Interviewer: The target is a RelE/ParE family toxin from a type II toxin-antitoxin system of Sphaerotilaceae, possibly a single domain, with this sequence: MRARWTREARAQLKHQVHYLAERNRQAADRLYLDAHAAADLIARHPEFGRPIDPRVREWGIGREKRYLLRYVPKALVVDIVEFWHTAQERSLPA

The starting binder is a nanobody: QVQLQESGGGLVQAGGSLRLSCAASGSISSSTPMGWYRQAPGKQREFVAISHSDQIRYAGSVKGRFTISRDNAKNTVYLQMNSLEPEDTAVYYCNVIRNSRDYWGQGTQVTVSA

Co-folded model of the target and the binder:
């Protein structure tokens, strides 16, 4: 099974990588690589993430799950639908 | 490129314990997924345990008996195997996922006798 990033999720990752790069370029490069490694992991094992509704699952990235990746398992792919920093203000599930 | 070296396999009686180690070289970070798979004769390679960003997952057949841990300073992942059963007999492989690619070690044989 392969990971497929939606346009919105790609933009969210890009935003977080650029935001971090202003403070620490090496950490930003690592975040980019780690986000894709996480997507590859859940594509291999779609059941690993925490279910948040009947279709959507969630997987943490970084220390203390500082970043969250949401995905939808499909027949042949796993759609990565959201990526965000947990401390930033957006509509986070509880 | 990532190079992986497993160690710690061997022969043990049922109910015994072994600890596997896997040292990784090359370009990995503390958030790189590292884990263990195994392959018994005549079977497909199966998932055993994975560690990623303080998130741990186990195959149902080993949950409660096996413990994965990692030392990020040494780029090393461990698998503590307790209460071993003959059905745990397999070659155990270390795995790292990087750049959409799986990296595998050569494997270490674990044999559990009745």

Numbering sequentially along each chain, how does it sit?

Designer: Every structure and verdict here is computed, and none rests on a measured affinity. The binder covers a helical face and a neighbouring strand and loop. Its Pro33, Ile50, His52 and Ile97 surround target Leu41, while framework residues Tyr37 and Phe47 meet target His45. In CDR2, Gln55 and Arg57 lie against target Trp59. In CDR3, Ser100 hydrogen-bonds to target Asp40, and Asp102 forms a salt bridge with target Arg44.

Interviewer: Taking that as the parent, give the binder asparagine in place of Asp54, leucine in place of Ile97, valine in place of Asn99 and tryptophan in place of Asp102. Does its grip weaken or strengthen?

Designer: It is predicted to weaken, so the parent stays. Trp102 lies against target Leu41 and Arg44 but cannot keep the salt bridge, a plausible cost. Leu97 moves from target Arg44 toward Ala37 and Asp40, while positions 54 and 99 contribute little contact before or after.

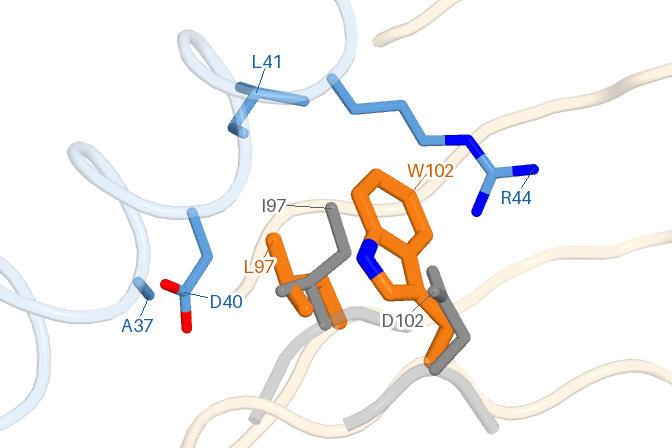
Leu97 and Trp102 near target Ala37, Asp40, Leu41 and Arg44, with old side chains gray, new ones orange and target residues blue. Here and below, any dashes link polar atoms that lie close in one sampled model; the text goes by what most predictions agree on, which may be fewer bonds.

Interviewer: With asparagine in place of Arg98, how does the variant compare with the parent?

Designer: It binds comparably in the model and isn't kept. Arg98 only grazes target Leu33 and Asn98 makes no lasting contact, so little seems at stake.

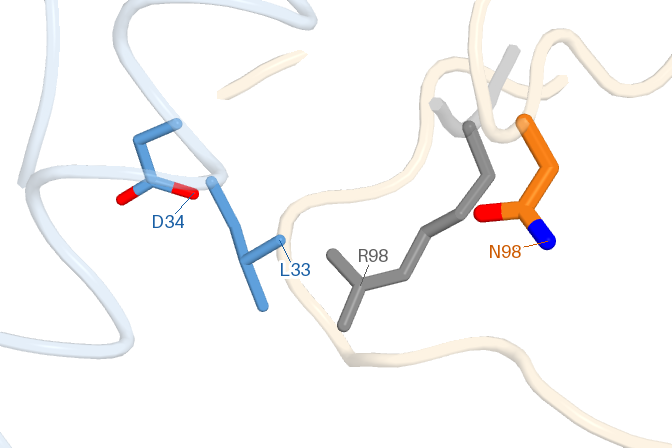
Asparagine in place of Arg98, near target Leu33 and Asp34.

Interviewer: Do serine in place of Arg57, leucine in place of Ile97, aspartate in place of Arg101 and histidine in place of Asp102 improve the fit?

Designer: No, predicted binding is far worse, with no reliable placement on the target. Arg57's contacts with target Phe48 and Trp59 and Asp102's salt bridge are put at risk together, but no single change can be blamed.

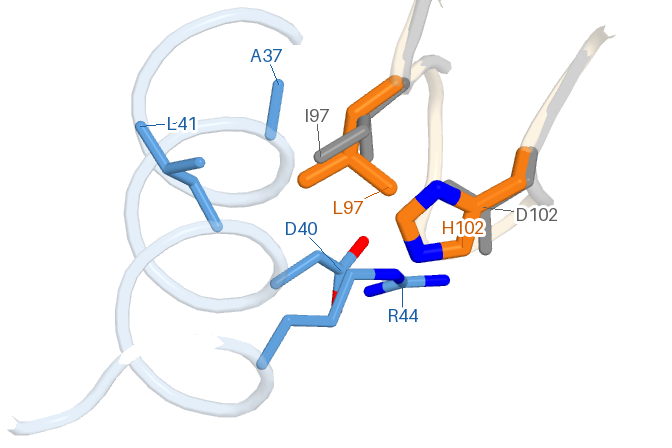
Leu97 and His102 overlaid on the parent's pose, near target Ala37, Asp40, Leu41 and Arg44.

Interviewer: With lysine in place of Gln55, how well does it bind?

Designer: Probably about as well as before, by the prediction, and the parent stands. Lys55 still rests on target Trp59 and Gly60, but loses the hydrogen bond to Gly60's backbone and brings a like charge near target Lys65. A new bond from binder Ser100's backbone to target Arg44 may compensate.

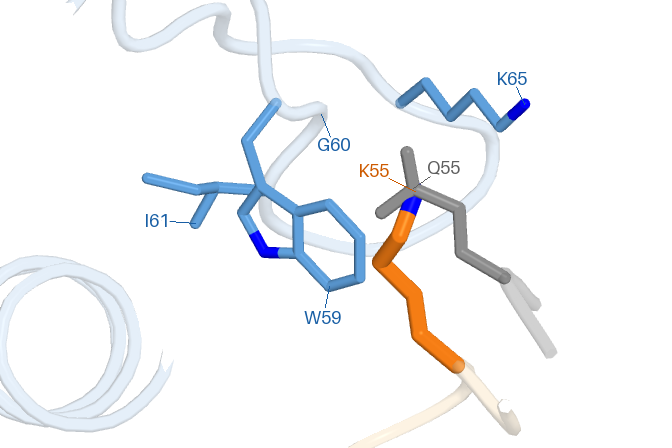
Lysine in place of Gln55, beside target Trp59, Gly60, Ile61 and Lys65.

Interviewer: What happens to the grip with glycine in place of Ile50, leucine in place of Ile97, lysine in place of Arg98 and glutamate in place of Asp102?

Designer: The modelled grip weakens greatly, and the binder docks differently. Ile50 fills space against target Leu41 and Phe48, which glycine cannot do. Leu97 now occupies that area, and Glu102 still pairs with target Arg44. I suspect the lost hydrophobic bulk, though it isn't tested alone.

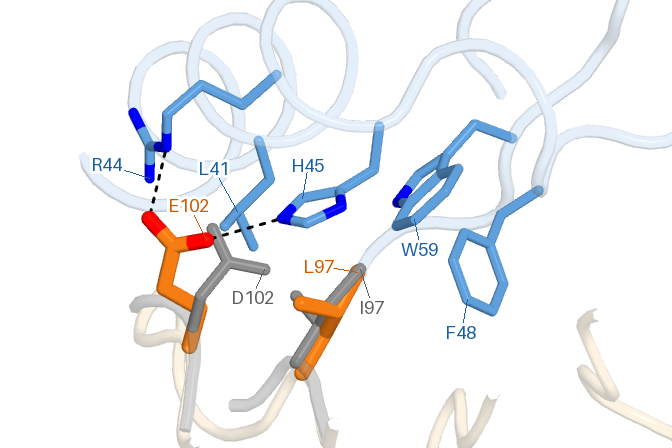
Leu97 and Glu102 with target Leu41, Arg44, His45, Phe48 and Trp59, the parent overlaid on the variant's pose.

Interviewer: How does a variant with valine in place of Thr32, arginine in place of Gln55, phenylalanine in place of Ile97 and glutamate in place of Asp102 compare?

Designer: It is predicted to bind far worse, in another pose. Arg55 leaves target Trp59 and Gly60 for the backbone of Phe48, coming close to a like-charged arginine. Phe97 lies on target Ala37, Ala38 and Leu41, where its larger ring may disturb the seating. Glu102's salt bridge doesn't rescue the combination.

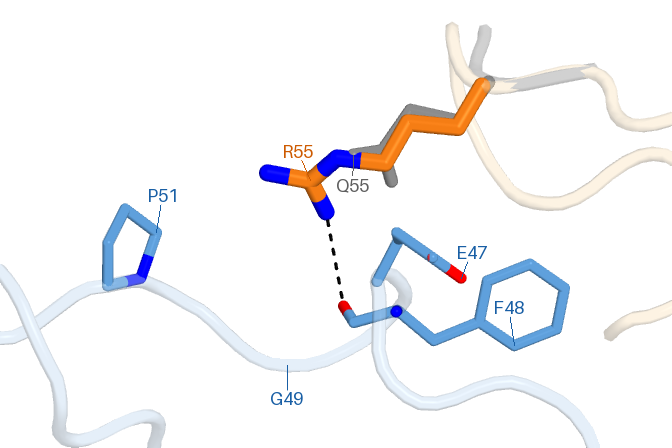
Arginine in place of Gln55 near target Glu47, Phe48, Gly49 and Pro51, the parent overlaid on the variant's pose.

Interviewer: Does aspartate in place of Arg57 improve complementarity?

Designer: No, computed binding is essentially unchanged, so it isn't adopted. Asp57 still touches target Phe48 and Trp59, without the hydrogen bond to Phe48's backbone. Apparently neither that bond nor the positive charge is essential.

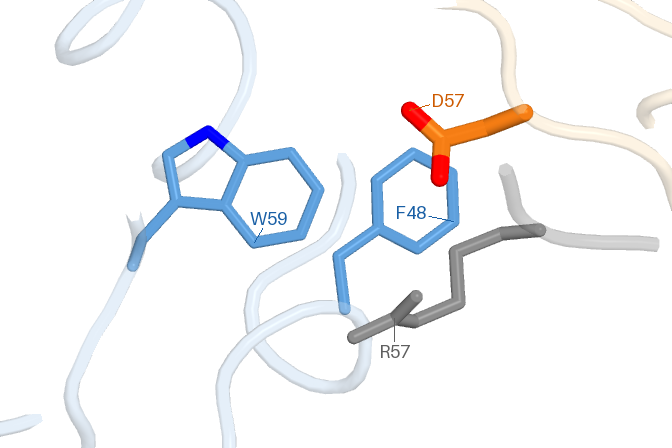
Aspartate in place of Arg57, with target Phe48 and Trp59.

Interviewer: How well does it bind with tryptophan in place of Pro33?

Designer: The model says probably less well. Proline sits against target Ala37 and Leu41, whereas tryptophan reaches Leu41, Phe48 and Trp59. The pose shifts, parting binder Ile50 from target Leu41 and binder Phe47 from target His45. The ring seems too bulky for this CDR1 position.

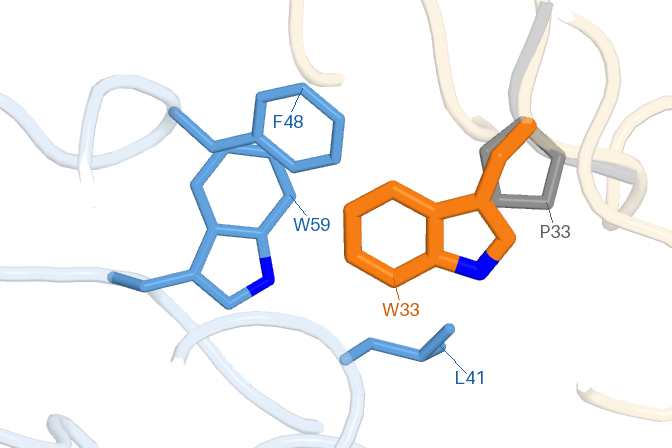
Tryptophan in place of Pro33 with target Leu41, Phe48 and Trp59, the parent overlaid on the variant's pose.

Interviewer: Do tyrosine in place of Pro33, tyrosine in place of Ser53, isoleucine in place of Gln55 and tyrosine in place of Arg57 tighten or loosen the grip?

Designer: They are predicted to loosen it greatly. The new side chains all touch the target, but positions 53, 55 and 57 lose their hydrogen bonds to its backbone. The pose shifts and binder Phe47 again leaves target His45, so bulk at 33 may be part of the trouble.

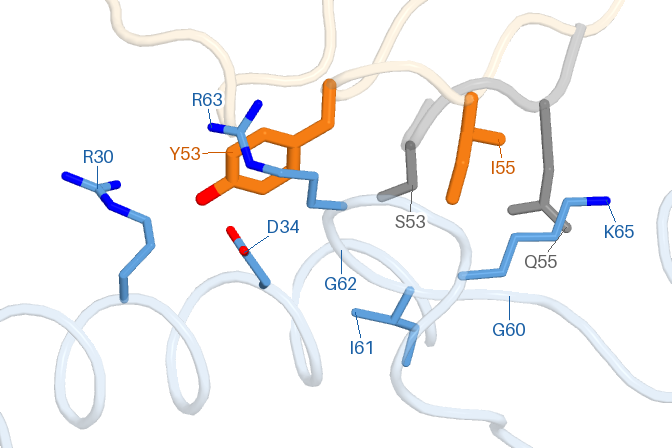
Tyr53 and Ile55 near target Arg30, Asp34, Gly60, Ile61, Gly62, Arg63 and Lys65.

Interviewer: How does asparagine in place of Ser31 compare with the parent?

Designer: Predicted binding is comparable, and the serine stays. Ser31 simply touches target Asp34, while asparagine hydrogen-bonds to it and to the backbone of target Gly62. The contacts don't explain why this brings no gain.

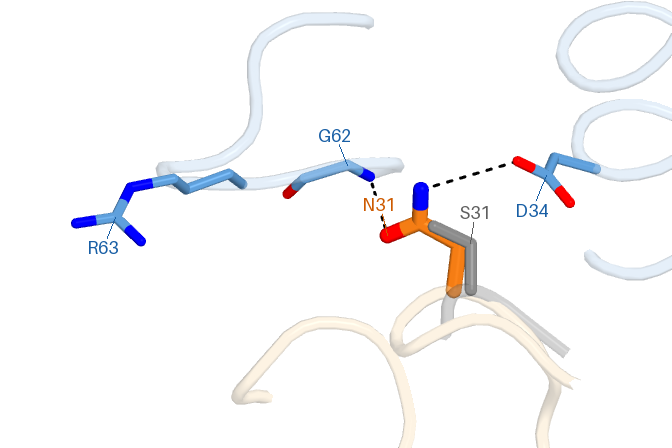
Asparagine in place of Ser31, near target Asp34, Gly62 and Arg63.

Interviewer: Does phenylalanine in place of Arg57 improve the fit?

Designer: Yes, predicted binding improves, and this becomes the parent. Phe57 gives up the backbone hydrogen bond but lies against target Phe48 and Trp59. An uncharged ring plausibly suits those aromatic neighbours better than arginine or aspartate. Elsewhere, binder His52 loses target Trp59, and binder Ser53 gains a hydrogen bond to target Asp34.

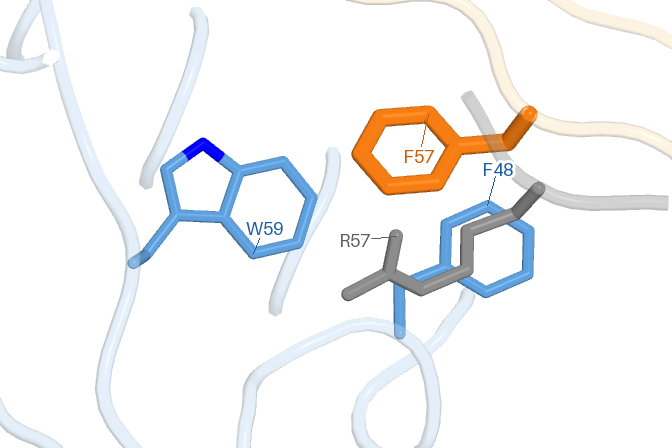
Phenylalanine in place of Arg57, with target Phe48 and Trp59.

Interviewer: How well does it bind with phenylalanine in place of Ser29, phenylalanine in place of His52, lysine in place of Ser53 and valine in place of Phe57?

Designer: Probably better, by the computation, and all four carry forward. Phe52 keeps histidine's contacts with target Ala37, Ala38 and Leu41 and adds Ile61, a nonpolar patch that should suit it. Lys53 replaces the hydrogen bond to target Asp34 with a salt bridge. Those are the likeliest contributors, since Phe29 has no stable contact and Val57 keeps target Phe48 but loses Trp59.

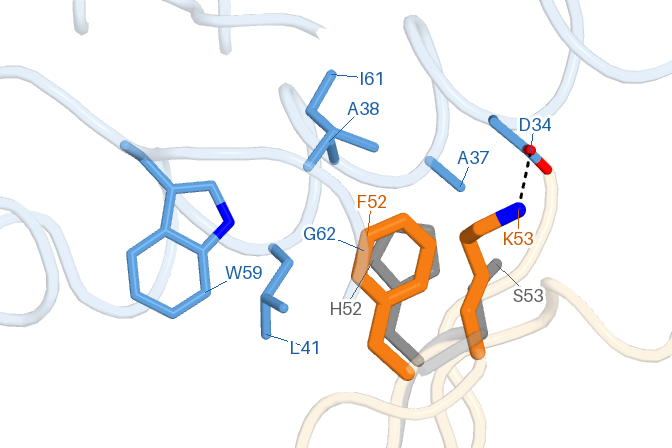
Phe52 and Lys53 with target Asp34, Ala37, Ala38, Leu41, Trp59, Ile61 and Gly62.

Interviewer: Is the grip stronger or weaker with isoleucine in place of Asp54, leucine in place of Ser100, proline in place of Arg101 and glutamate in place of Asp102?

Designer: Weaker, in the prediction, so the parent stays. Ile54 still touches target Arg63, and Glu102 preserves the salt bridge. The clearest loss is Ser100's hydrogen bonding to target Asp40 and Arg44. Leucine has no hydroxyl, and the adjacent proline may also reshape the loop.

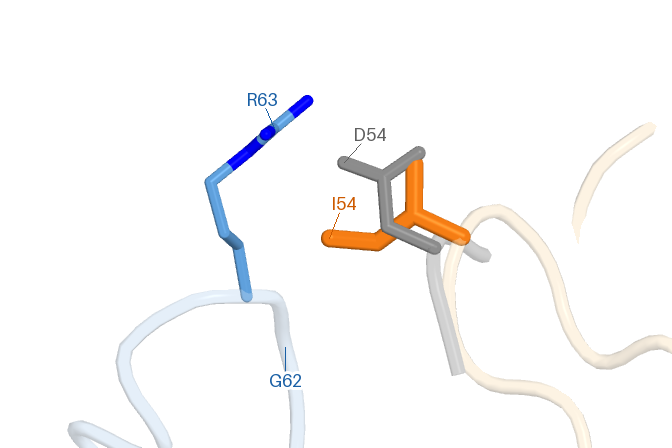
Isoleucine in place of Asp54, near target Gly62 and Arg63.

Interviewer: How does leucine in place of Ile97 compare on its own?

Designer: It is expected to bind comparably and isn't kept. Leucine retains target Leu41 and Arg44 and adds Asp40. Either isomer seems to fit, which suggests this change wasn't the main problem in earlier combinations.

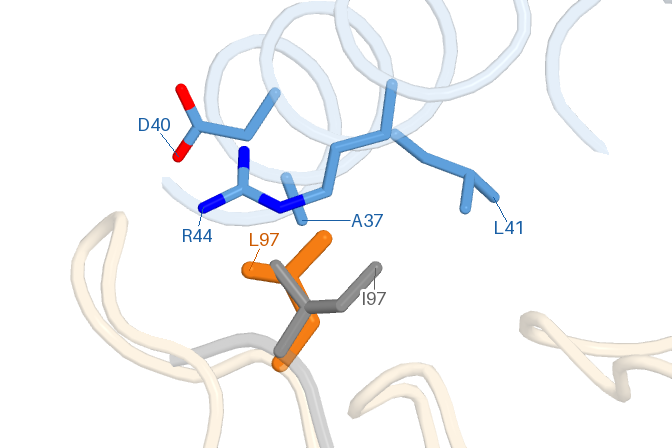
Leucine in place of Ile97, near target Ala37, Asp40, Leu41 and Arg44.

Interviewer: Do tyrosine in place of Ile50, leucine in place of Asp54, isoleucine in place of Ser100 and glutamate in place of Asp102 improve complementarity?

Designer: No, modelled binding worsens sharply, and no convincing pose emerges. Tyrosine may crowd Ile50's space against target Leu41 and Phe48, and Ile100 lacks the hydroxyl for target Asp40. Their effects can't be separated.

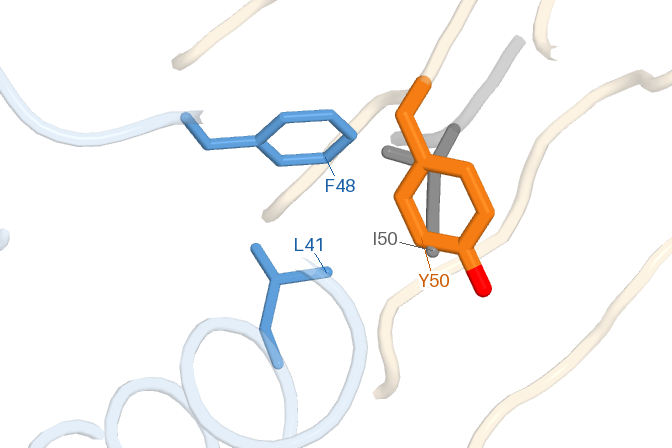
Tyrosine in place of Ile50, with target Leu41 and Phe48.

Interviewer: How well does it bind with isoleucine in place of Thr32, serine in place of Lys53, phenylalanine in place of Val57 and lysine in place of Asn99?

Designer: Probably less well, the model suggests, so none is kept. Phe57 regains target Trp59, but Ser53 only brushes target Asp34, and binder Gln55 loses target Trp59 and Ile61. Positions 32 and 99 hardly touch the target, leaving the lost salt bridge as my main suspect.

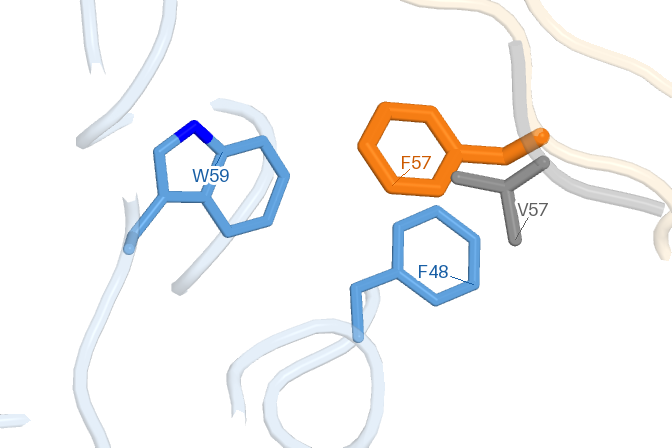
Phenylalanine in place of Val57, with target Phe48 and Trp59.

Interviewer: What do isoleucine in place of Thr32, glycine in place of Asp54, phenylalanine in place of Val57 and leucine in place of Ile97 do to the grip?

Designer: They strengthen the predicted grip, making this the parent. Phe57 and Phe52 both reach target Trp59, this time with Lys53 retained. Leu97 adds target Asp40, Gly54 largely lets go of target Arg63, and Ile32 makes no stable contact. Fuller aromatic packing is a reasonable explanation, though the credit belongs to the set.

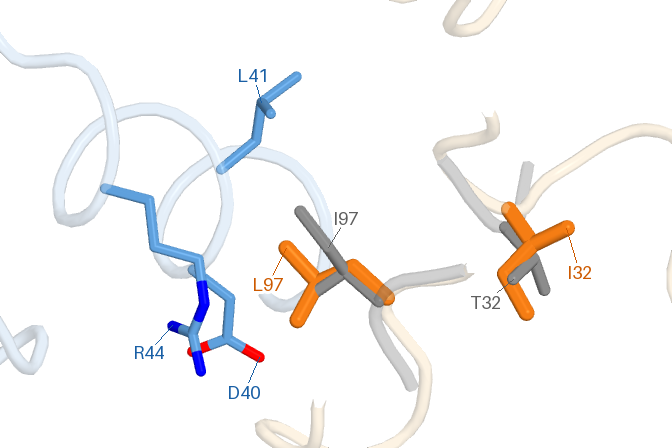
Leu97 and Ile32, shown with target Asp40, Leu41 and Arg44.

Interviewer: How does a variant with tyrosine in place of Phe52, leucine in place of Phe57, threonine in place of Ser100 and isoleucine in place of Asp102 compare?

Designer: It is predicted to bind far worse, with no dependable pose, and the parent stands. It adds a hydroxyl facing the nonpolar patch at target Ala37, Ala38 and Leu41, removes a ring from target Phe48 and Trp59, and takes away target Arg44's charge partner. Any of these could contribute.

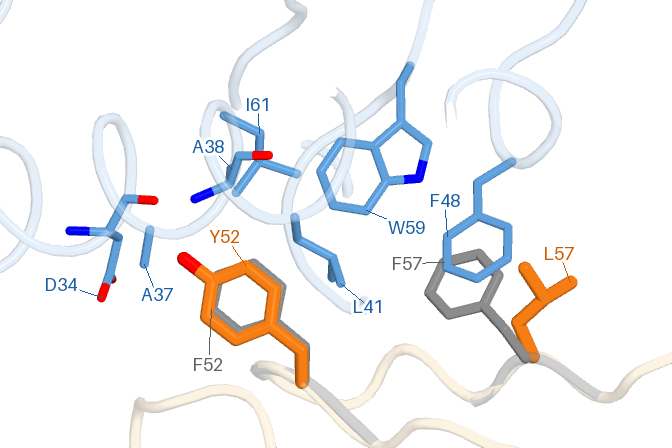
Tyr52 and Leu57 overlaid on the parent's pose, near target Asp34, Ala37, Ala38, Leu41, Phe48, Trp59 and Ile61.

Interviewer: Which design is best overall?

Designer: The current parent, which has a confidently modelled interface and is predicted to bind far better than the start. It carries Phe29, Ile32, Phe52, Lys53, Gly54, Phe57 and Leu97, and reads: QVQLQESGGGLVQAGGSLRLSCAASGSIFSSIPMGWYRQAPGKQREFVAISFKGQIFYAGSVKGRFTISRDNAKNTVYLQMNSLEPEDTAVYYCNVLRNSRDYWGQGTQVTVSA

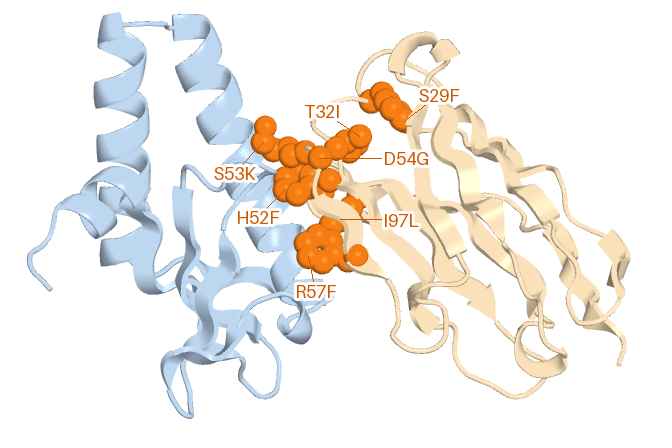
The whole final complex, target pale blue and binder pale orange, with side chains that differ from the start as orange spheres.

Interviewer: What does this target want from a binder?

Designer: The predictions favor a hydrophobic centre with well-placed polar partners around it. The binder's compact Pro33, aliphatic Ile50 and leucine or isoleucine at 97 surround target Leu41. Phe52 covers target Ala37, Ala38, Leu41 and Trp59, while Phe57, the only change to help on its own, meets target Phe48 and Trp59. Framework Tyr37 and Phe47 hold target His45.

Around that centre, they favor Lys53 opposite target Asp34, Gln55 along the target backbone at Gly60 and Gly62, Ser100 at target Asp40 and Asp102 at target Arg44. Single changes at binder positions 31, 55 and 98 make little predicted difference.

They argue against a large ring at 33. They also disfavor glycine or tyrosine at 50 and replacing Ser100 or Asp102, though that evidence comes only from combined changes.